The target is the polymerase beta nucleotidyltransferase domain-containing protein, from Bacteria.

Target sequence: MQIRERDLKILQAIFSRFASVRRVLLFGSRATGTARRASDIDLAVVAPEMSPSEWTELAEQVEESSIIYRIDLVRLDTLPEGTLKEYILREGIPIYQAGES

Starting binder, a nanobody: QVQLVESGGGLVQAGGSLRLSCAASGSISGFKYMGWYRQAPGKQRELVAAISRSGRPLYADSVKGRFTISRDNAKNTVYLQMNSLKPGDTAVYYCNLLLTRRGEQLFYWGQGTQVTVSS

Predicted starting complex, target first:
Amino acid sequence: MQIRERDLKILQAIFSRFASVRRVLLFGSRATGTARRASDIDLAVVAPEMSPSEWTELAEQVEESSIIYRIDLVRLDTLPEGTLKEYILREGIPIYQAGES
Amino acid sequence: QVQLVESGGGLVQAGGSLRLSCAASGSISGFKYMGWYRQAPGKQRELVAAISRSGRPLYADSVKGRFTISRDNAKNTVYLQMNSLKPGDTAVYYCNLLLTRRGEQLFYWGQGTQVTVSS
């Protein structure tokens, strides 16, 4: 997993502010070990009860963080079968779980 | 409103090559991923390749090293270069666009293009 411990802690703190976030998975090049120096951080969020306005607020807090890398958020629970969902579930690495620190 | 137009499918002998194109019309503001999925008769639709807004590719294991996804930013078009084609690659290939607007995640599909690989 190719993510700085500092950035991981920042992300976990942000996600913990949203009760509707159940789990977050890292996927893409940083999960597979193929990330370049300036690679984006790809995150898949499991939040089945999250409203569109809460999702927008989460995305805003992530963007306003001190993390210098671009962070792409995808909502996993709304992805249909036969899409990116199966790839993320197979290749993703858990980085946050509600009720854990 | 977004429309996806695919082209480039067809019949090819095993070992051959094809290049698929998918052009998005309309606004793609909030774009996350664009890519290709395929469905063979009697099978579930599966990811083939996708490319992120920043240009990073994702590939299914079955196509790594043989297929290359690329994007033309000026044209909102993605391409799938398919080399060393095998009969098992025979399927309908669908273009897909994933974007987010007003906190909603939206999925757009093309109509599909047939790829047939003969032995």

Every structure, contact and change in binding described here is computed by a structure prediction model, and nothing has been measured.

Suppose Y33W were introduced into the binder. What would happen to its binding? Y33 sits in CDR1, packing on the target's F27, V74 and L84 and hydrogen bonding to its D42. Binding is predicted to improve, so W33 is carried forward in the incumbent, the best design so far. W33 still packs on F27 and L84, and now hydrogen bonds to D72. Nearby, the binder's K32 gains a salt bridge with D72, while R45 loses a hydrogen bond to the backbone of G82. A likely reason is that tryptophan offers a larger aromatic surface and keeps a polar group for an aspartate.

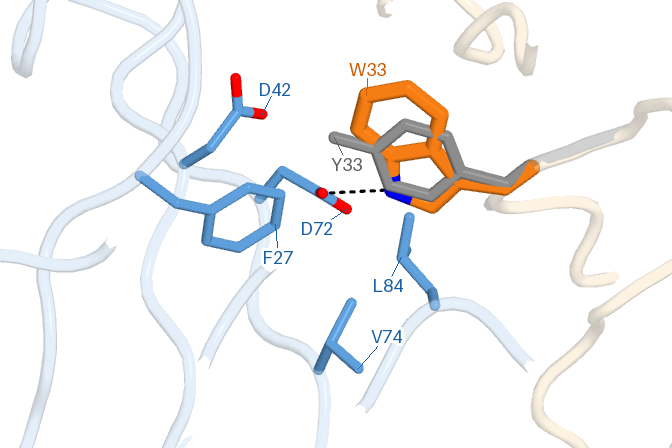
Close-up of Y33W, with the old side chain in gray, the new one in orange and the target's F27, D42, D72, V74 and L84 in blue. Throughout, dashed lines are the polar contacts of just the one model drawn; some don't hold up in repeat predictions, and the text doesn't count them.

I'm worried L58M/Y59N/F107L might wreck binding. Should I be? In CDR2, L58 packs on the target's F27 and Y87, and its neighbor Y59 only grazes Y87. In CDR3, F107 packs on L79 and P80. Yes, binding is predicted to worsen, and the incumbent stays. M58 swaps F27 for L84 and keeps Y87, N59 has no lasting contact, and L107 still packs on L79 and P80. Losing the aromatic ring at 107 may contribute, but the three mutations aren't separated.

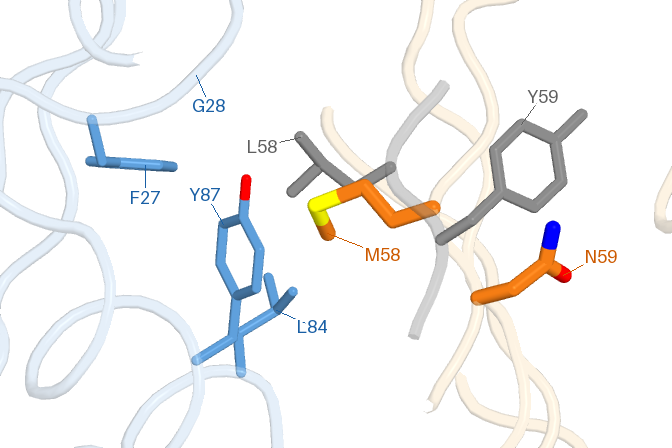
Close-up of L58M/Y59N, with the target's F27, G28, L84 and Y87.

State whether L58F/G103D/F107L is favorable or unfavorable for binding. L58 packs on the target's F27 and Y87, F107 packs on L79 and P80, and G103, also in CDR3, lies lightly against P52, W55 and T56. It is predicted to be strongly unfavorable, and the incumbent is unchanged. The model can't place this variant with confidence, so there are no new contacts to read. Phenylalanine may be too bulky at 58, though any of the three could be responsible.

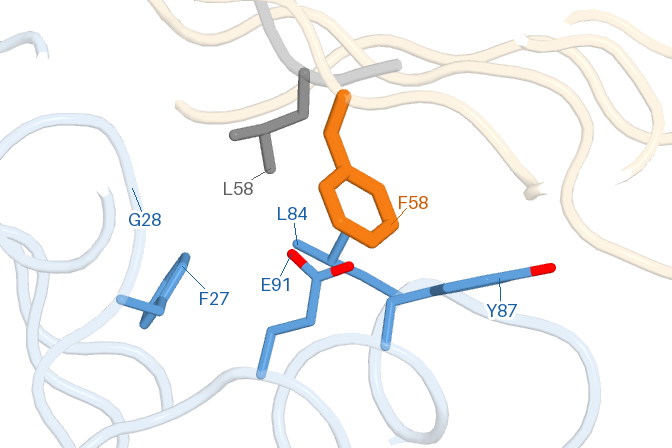
Close-up of L58F, with the target's F27, G28, L84, Y87 and E91.

Can you please tell me, is the Q105R variant better, worse, or the same as the incumbent for binding the target? Q105, in CDR3, packs on the target's R75 and hydrogen bonds to that residue's backbone and to T78. Much worse, according to the prediction, so Q105 stays. The interface is no longer modelled with confidence. Since this is the only mutation, the loss belongs to it, and the likely reason is charge: arginine brings a second positive group up to R75.

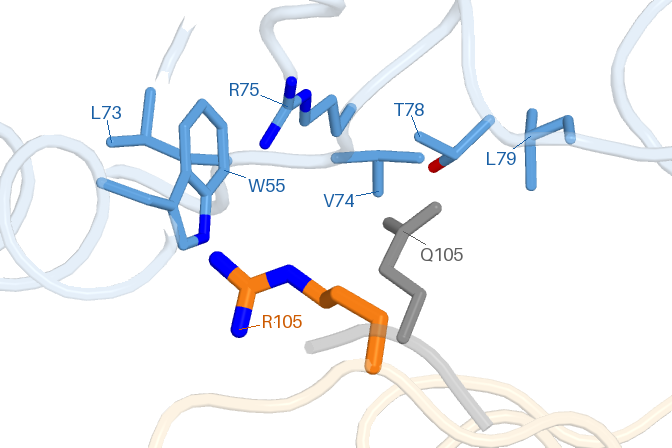
Close-up of Q105R, laid onto the earlier design's pose, with the target's W55, L73, V74, R75, T78 and L79.

Suppose L58F/F107L were introduced into the binder, this time leaving G103 alone. What would happen to its binding? The old side chains are the same as before: L58 on the target's F27 and Y87, F107 on L79 and P80. Binding would probably weaken a great deal, and the incumbent stands. Again no reliable pose emerges. So G103D isn't needed for a failure of this size. Extra bulk at 58 remains a reasonable suspect, because F107L also appears in the L58M variant, whose predicted loss is smaller.

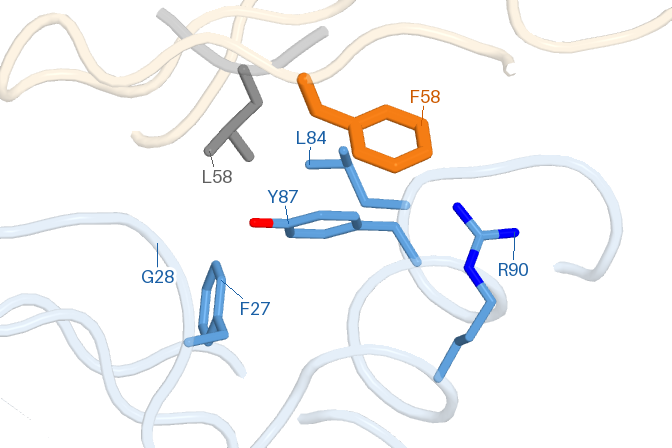
Close-up of L58F in the L58F/F107L variant, with the target's F27, G28, L84, Y87 and R90.

I'm worried S54Y/G103W/Q105N might wreck binding. Should I be? S54, in CDR2, hydrogen bonds to the target's D40. G103 rests lightly near P52, W55 and T56, and Q105 holds R75 and T78. Yes, binding is predicted to fall sharply, and none of the three is kept. The model offers no trustworthy placement, so the contacts can't say which mutation matters most. Two small residues become large aromatic ones, which may simply be too much bulk.

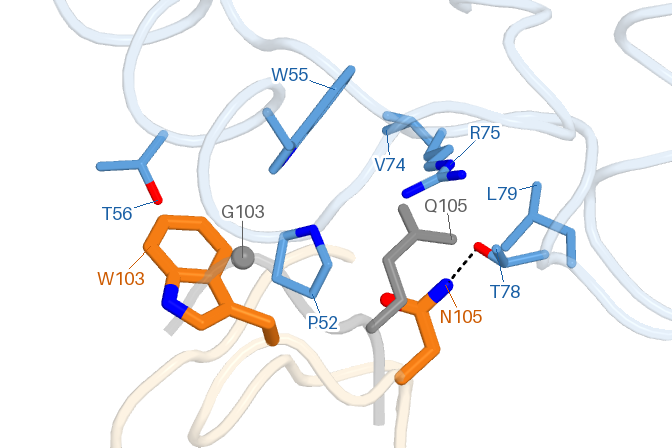
Close-up of G103W/Q105N, with the target's P52, W55, T56, V74, R75, T78 and L79.

State whether Y59H is favorable or unfavorable for binding. Y59 sits in CDR2 and makes only slight contact with the target's Y87. Neither; it is predicted to be about neutral, and the incumbent keeps Y59. H59 makes no steady contact with the target. A side chain that contributes so little has little to lose.

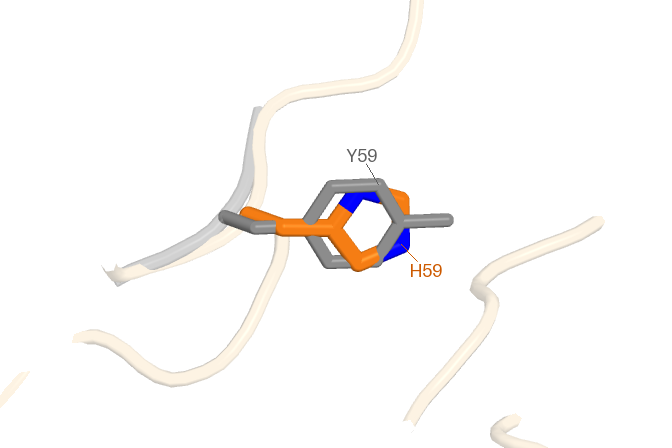
Close-up of Y59H, where no target residue is close enough to be drawn.

Can you please tell me, is the L58A/T100V/F107Y variant better, worse, or the same as the incumbent for binding the target? L58 packs on the target's F27 and Y87, F107 on L79 and P80, and T100, in CDR3, just brushes W55. Much worse, the model predicts, so all three mutations are dropped. No confident interface remains to inspect. Alanine removes most of the greasy side chain at 58, a plausible cause, but the variant doesn't isolate it.

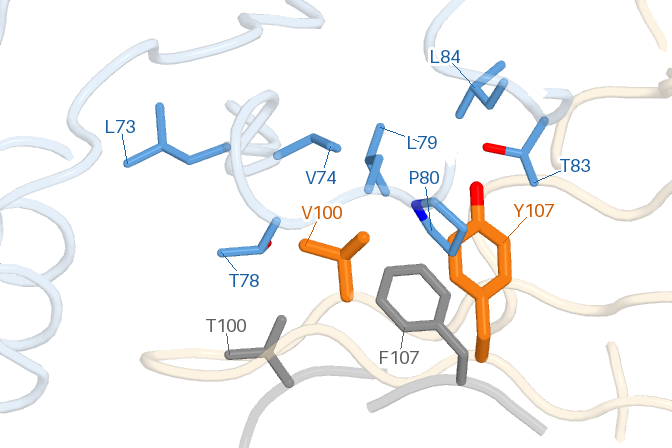
Close-up of T100V/F107Y, with the target's L73, V74, T78, L79, P80, T83 and L84.

Suppose R56L/G103D were introduced into the binder. What would happen to its binding? R56, in CDR2, packs on the target's S39 and D40 and forms salt bridges with D40 and D42. G103 lies loosely by P52, W55 and T56. Binding would probably weaken greatly, and the incumbent holds. L56 packs on S29 instead, and D103 still lies lightly against W55 and T56. Elsewhere, S54 loses its hydrogen bond to D40, L58 loses F27 and E104 loses P52. The contacts don't settle which mutation is to blame.

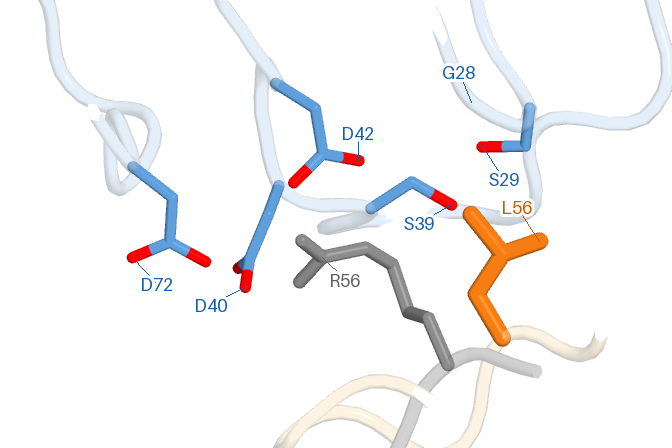
Close-up of R56L, with the target's G28, S29, S39, D40, D42 and D72.

I'm worried R56P/L58I/L98Y might wreck binding. Should I be? R56 makes those salt bridges with the target's D40 and D42, L58 packs on F27 and Y87, and L98, in CDR3, packs on L79. No, the three together are predicted to enhance binding, and all are carried forward. P56 packs on S29, and I58 on L84 and Y87. Y98 packs on V74 and L79 and hydrogen bonds to the backbone of R75. G103's backbone gains a hydrogen bond to T56, while Q105 gives up its hydrogen bonds. Tyrosine's added polar group may help, but credit can't be divided here. The R56 salt bridges, at least, appear dispensable in this combination.

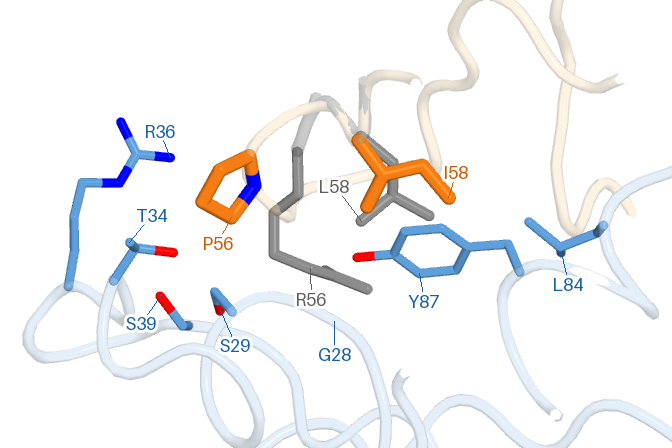
Close-up of R56P/L58I, with the target's G28, S29, T34, R36, S39, L84 and Y87.

State whether R102H/F107Y is favorable or unfavorable for binding. R102, in CDR3, barely reaches the target's P52 and T56, while F107 packs on T78, L79 and P80. Favorable, by prediction, and both mutations join the incumbent. H102 is as loosely placed as R102 was. Y107 keeps all of F107's packing and adds hydrogen bonds to T78, both its side chain and its backbone, though Q105 stops packing on T78. The new polar group on an aromatic ring is the likelier source of the gain, but the pair was not separated.

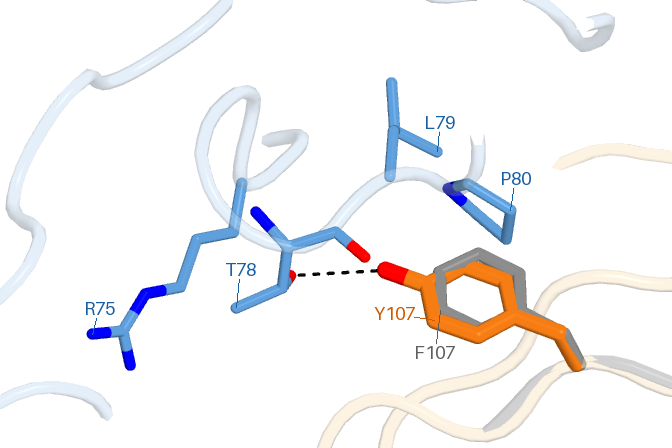
Close-up of F107Y, with the target's R75, T78, L79 and P80.

Can you please tell me, is the S52R/S54D variant better, worse, or the same as the incumbent for binding the target? Both residues are in CDR2. S52 sits loosely near the target's D40 and D42, and S54 hydrogen bonds to D40 and R70. Much worse, the prediction says, so both serines remain. The model loses confidence in the pose. An aspartate at 54 would bring negative charge toward D40, which may hurt, although S52R could share the blame.

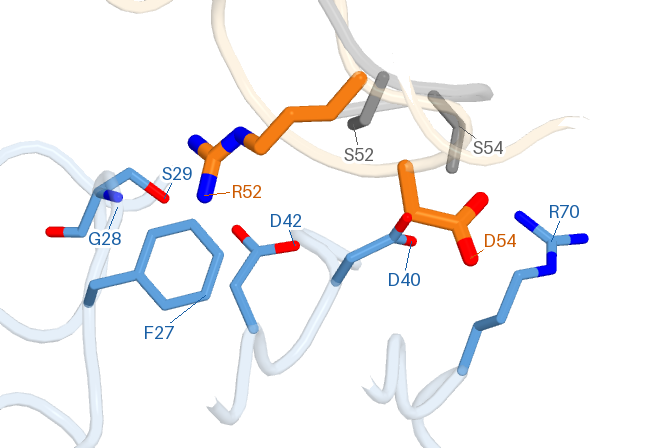
Close-up of S52R/S54D, laid onto the earlier design's pose, with the target's F27, G28, S29, D40, D42 and R70.

Suppose R53Y/S54T/Y107I were introduced into the binder. What would happen to its binding? R53, in CDR2, packs on the target's R70, S54 hydrogen bonds to D40 and R70, and Y107 holds T78, L79 and P80. Binding would probably weaken greatly, and the incumbent is kept. Y53 finds no steady partner, T54 keeps only D40, and I107 packs on P80 alone. Isoleucine has no polar group to replace tyrosine's hydrogen bonds to T78, a likely part of the loss.

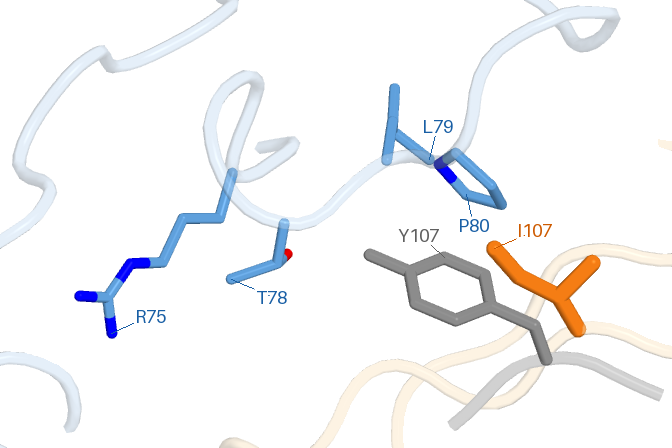
Close-up of Y107I, with the target's R75, T78, L79 and P80.

I'm worried Y59F might wreck binding. Should I be? Y59 still only grazes the target's Y87. No, the prediction leaves binding about where it was, and the incumbent keeps its tyrosine. F59 grazes Y87 in the same way. The hydroxyl group removed here seems to do no work at the interface.

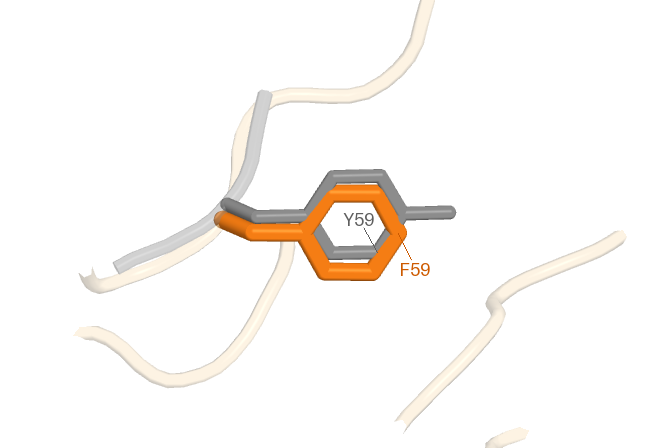
Close-up of Y59F, where no target residue is close enough to be drawn.

State whether Y98L is favorable or unfavorable for binding. Y98 packs on the target's V74 and L79 and hydrogen bonds to the backbone of R75. It is predicted to be strongly unfavorable, so Y98 stays. L98 packs only on V74. Q105 regains hydrogen bonds to T78 and the backbone of R75, but I58 loses L84, G103's backbone loses T56 and E104 loses P52. Leucine is greasy but can't make tyrosine's hydrogen bond, which probably matters.

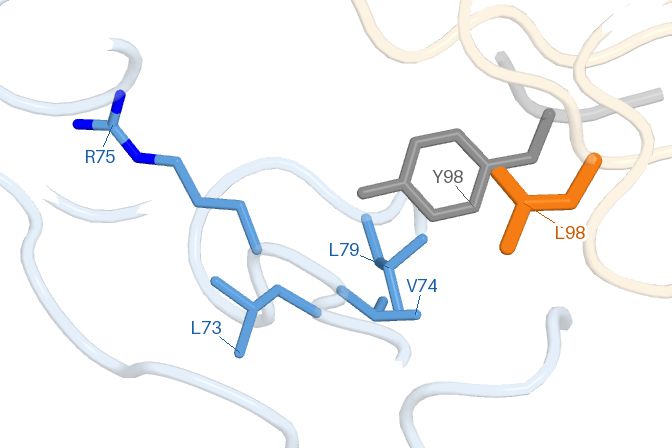
Close-up of Y98L, with the target's L73, V74, R75 and L79.

Can you please tell me, is the Y107W variant better, worse, or the same as the incumbent for binding the target? Y107 packs on the target's T78, L79 and P80 and hydrogen bonds to T78. Much worse, by prediction, and Y107 is retained. W107 packs on P80 alone. Tryptophan is aromatic too, so a ring isn't enough; its larger size probably suits this spot poorly.

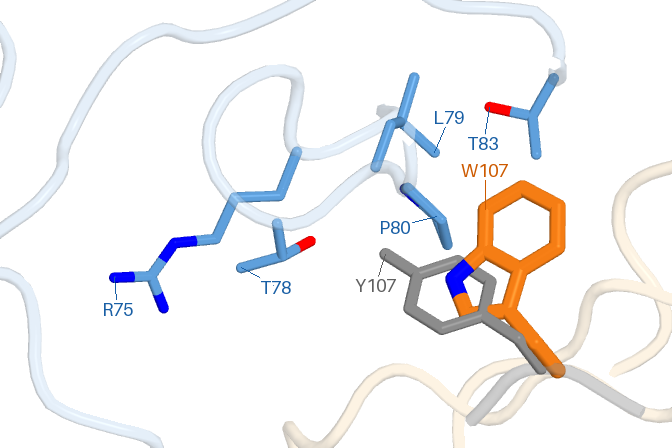
Close-up of Y107W, with the target's R75, T78, L79, P80 and T83.

Suppose Y98F were introduced into the binder. What would happen to its binding? Y98 has the same contacts as before: packing on the target's V74 and L79, and a hydrogen bond to the backbone of R75. Binding would probably weaken greatly, and the incumbent stands. F98 keeps the packing but loses the hydrogen bond. R53 gains salt bridges with D40 and D72, yet W33 loses its hydrogen bond to D72 and I58 loses L84. Only a hydroxyl group has been removed, so its hydrogen bond is the likely key.

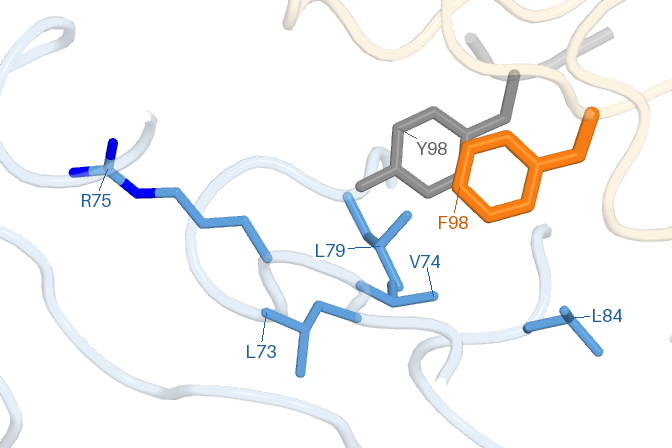
Close-up of Y98F, with the target's L73, V74, R75, L79 and L84.

The best design overall is therefore the incumbent carrying Y33W, R56P, L58I, L98Y, R102H and F107Y, and its binding is predicted to be far better than the starting binder's.

Final binder: QVQLVESGGGLVQAGGSLRLSCAASGSISGFKWMGWYRQAPGKQRELVAAISRSGPPIYADSVKGRFTISRDNAKNTVYLQMNSLKPGDTAVYYCNLYLTRHGEQLYYWGQGTQVTVSS

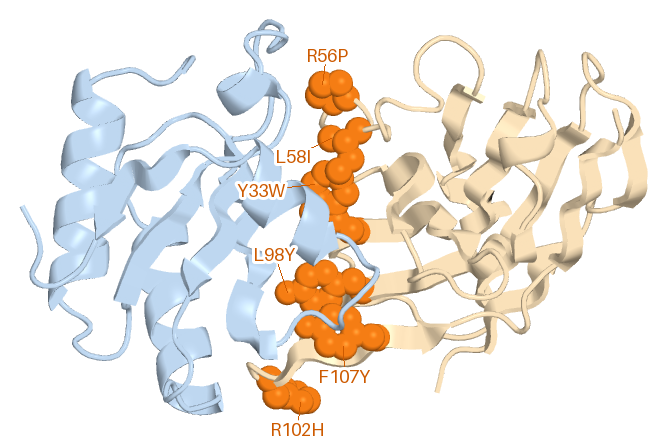
The whole final complex, with the target in pale blue, the binder in pale orange and the side chains that differ from the start as orange spheres.

What does this target want from a binder? The predictions favor aromatic side chains that can also hydrogen bond. Tryptophan at 33 covers the target's F27 and L84 and reaches D72, where K32 adds a positive charge. Tyrosine at 98 is the best supported choice: leucine and phenylalanine each fail there alone. Tyrosine is also favored at 107, where tryptophan alone is much worse, and isoleucine and leucine appear only in losing combinations.

Position 58, facing L84 and Y87, seems to want a mid-sized greasy residue. Isoleucine belongs to a winning combination, while phenylalanine and alanine appear only in badly losing ones, so this lesson is less certain. At 105, keep a neutral polar residue and avoid positive charge beside R75. Serine at 54 and glycine at 103 are safest left alone, since every variant that changes them does far worse, though always with other mutations present. Position 56 can give up its arginine, at least when proline arrives with I58 and Y98. Position 59 hardly matters when changed alone, so effort is better spent elsewhere.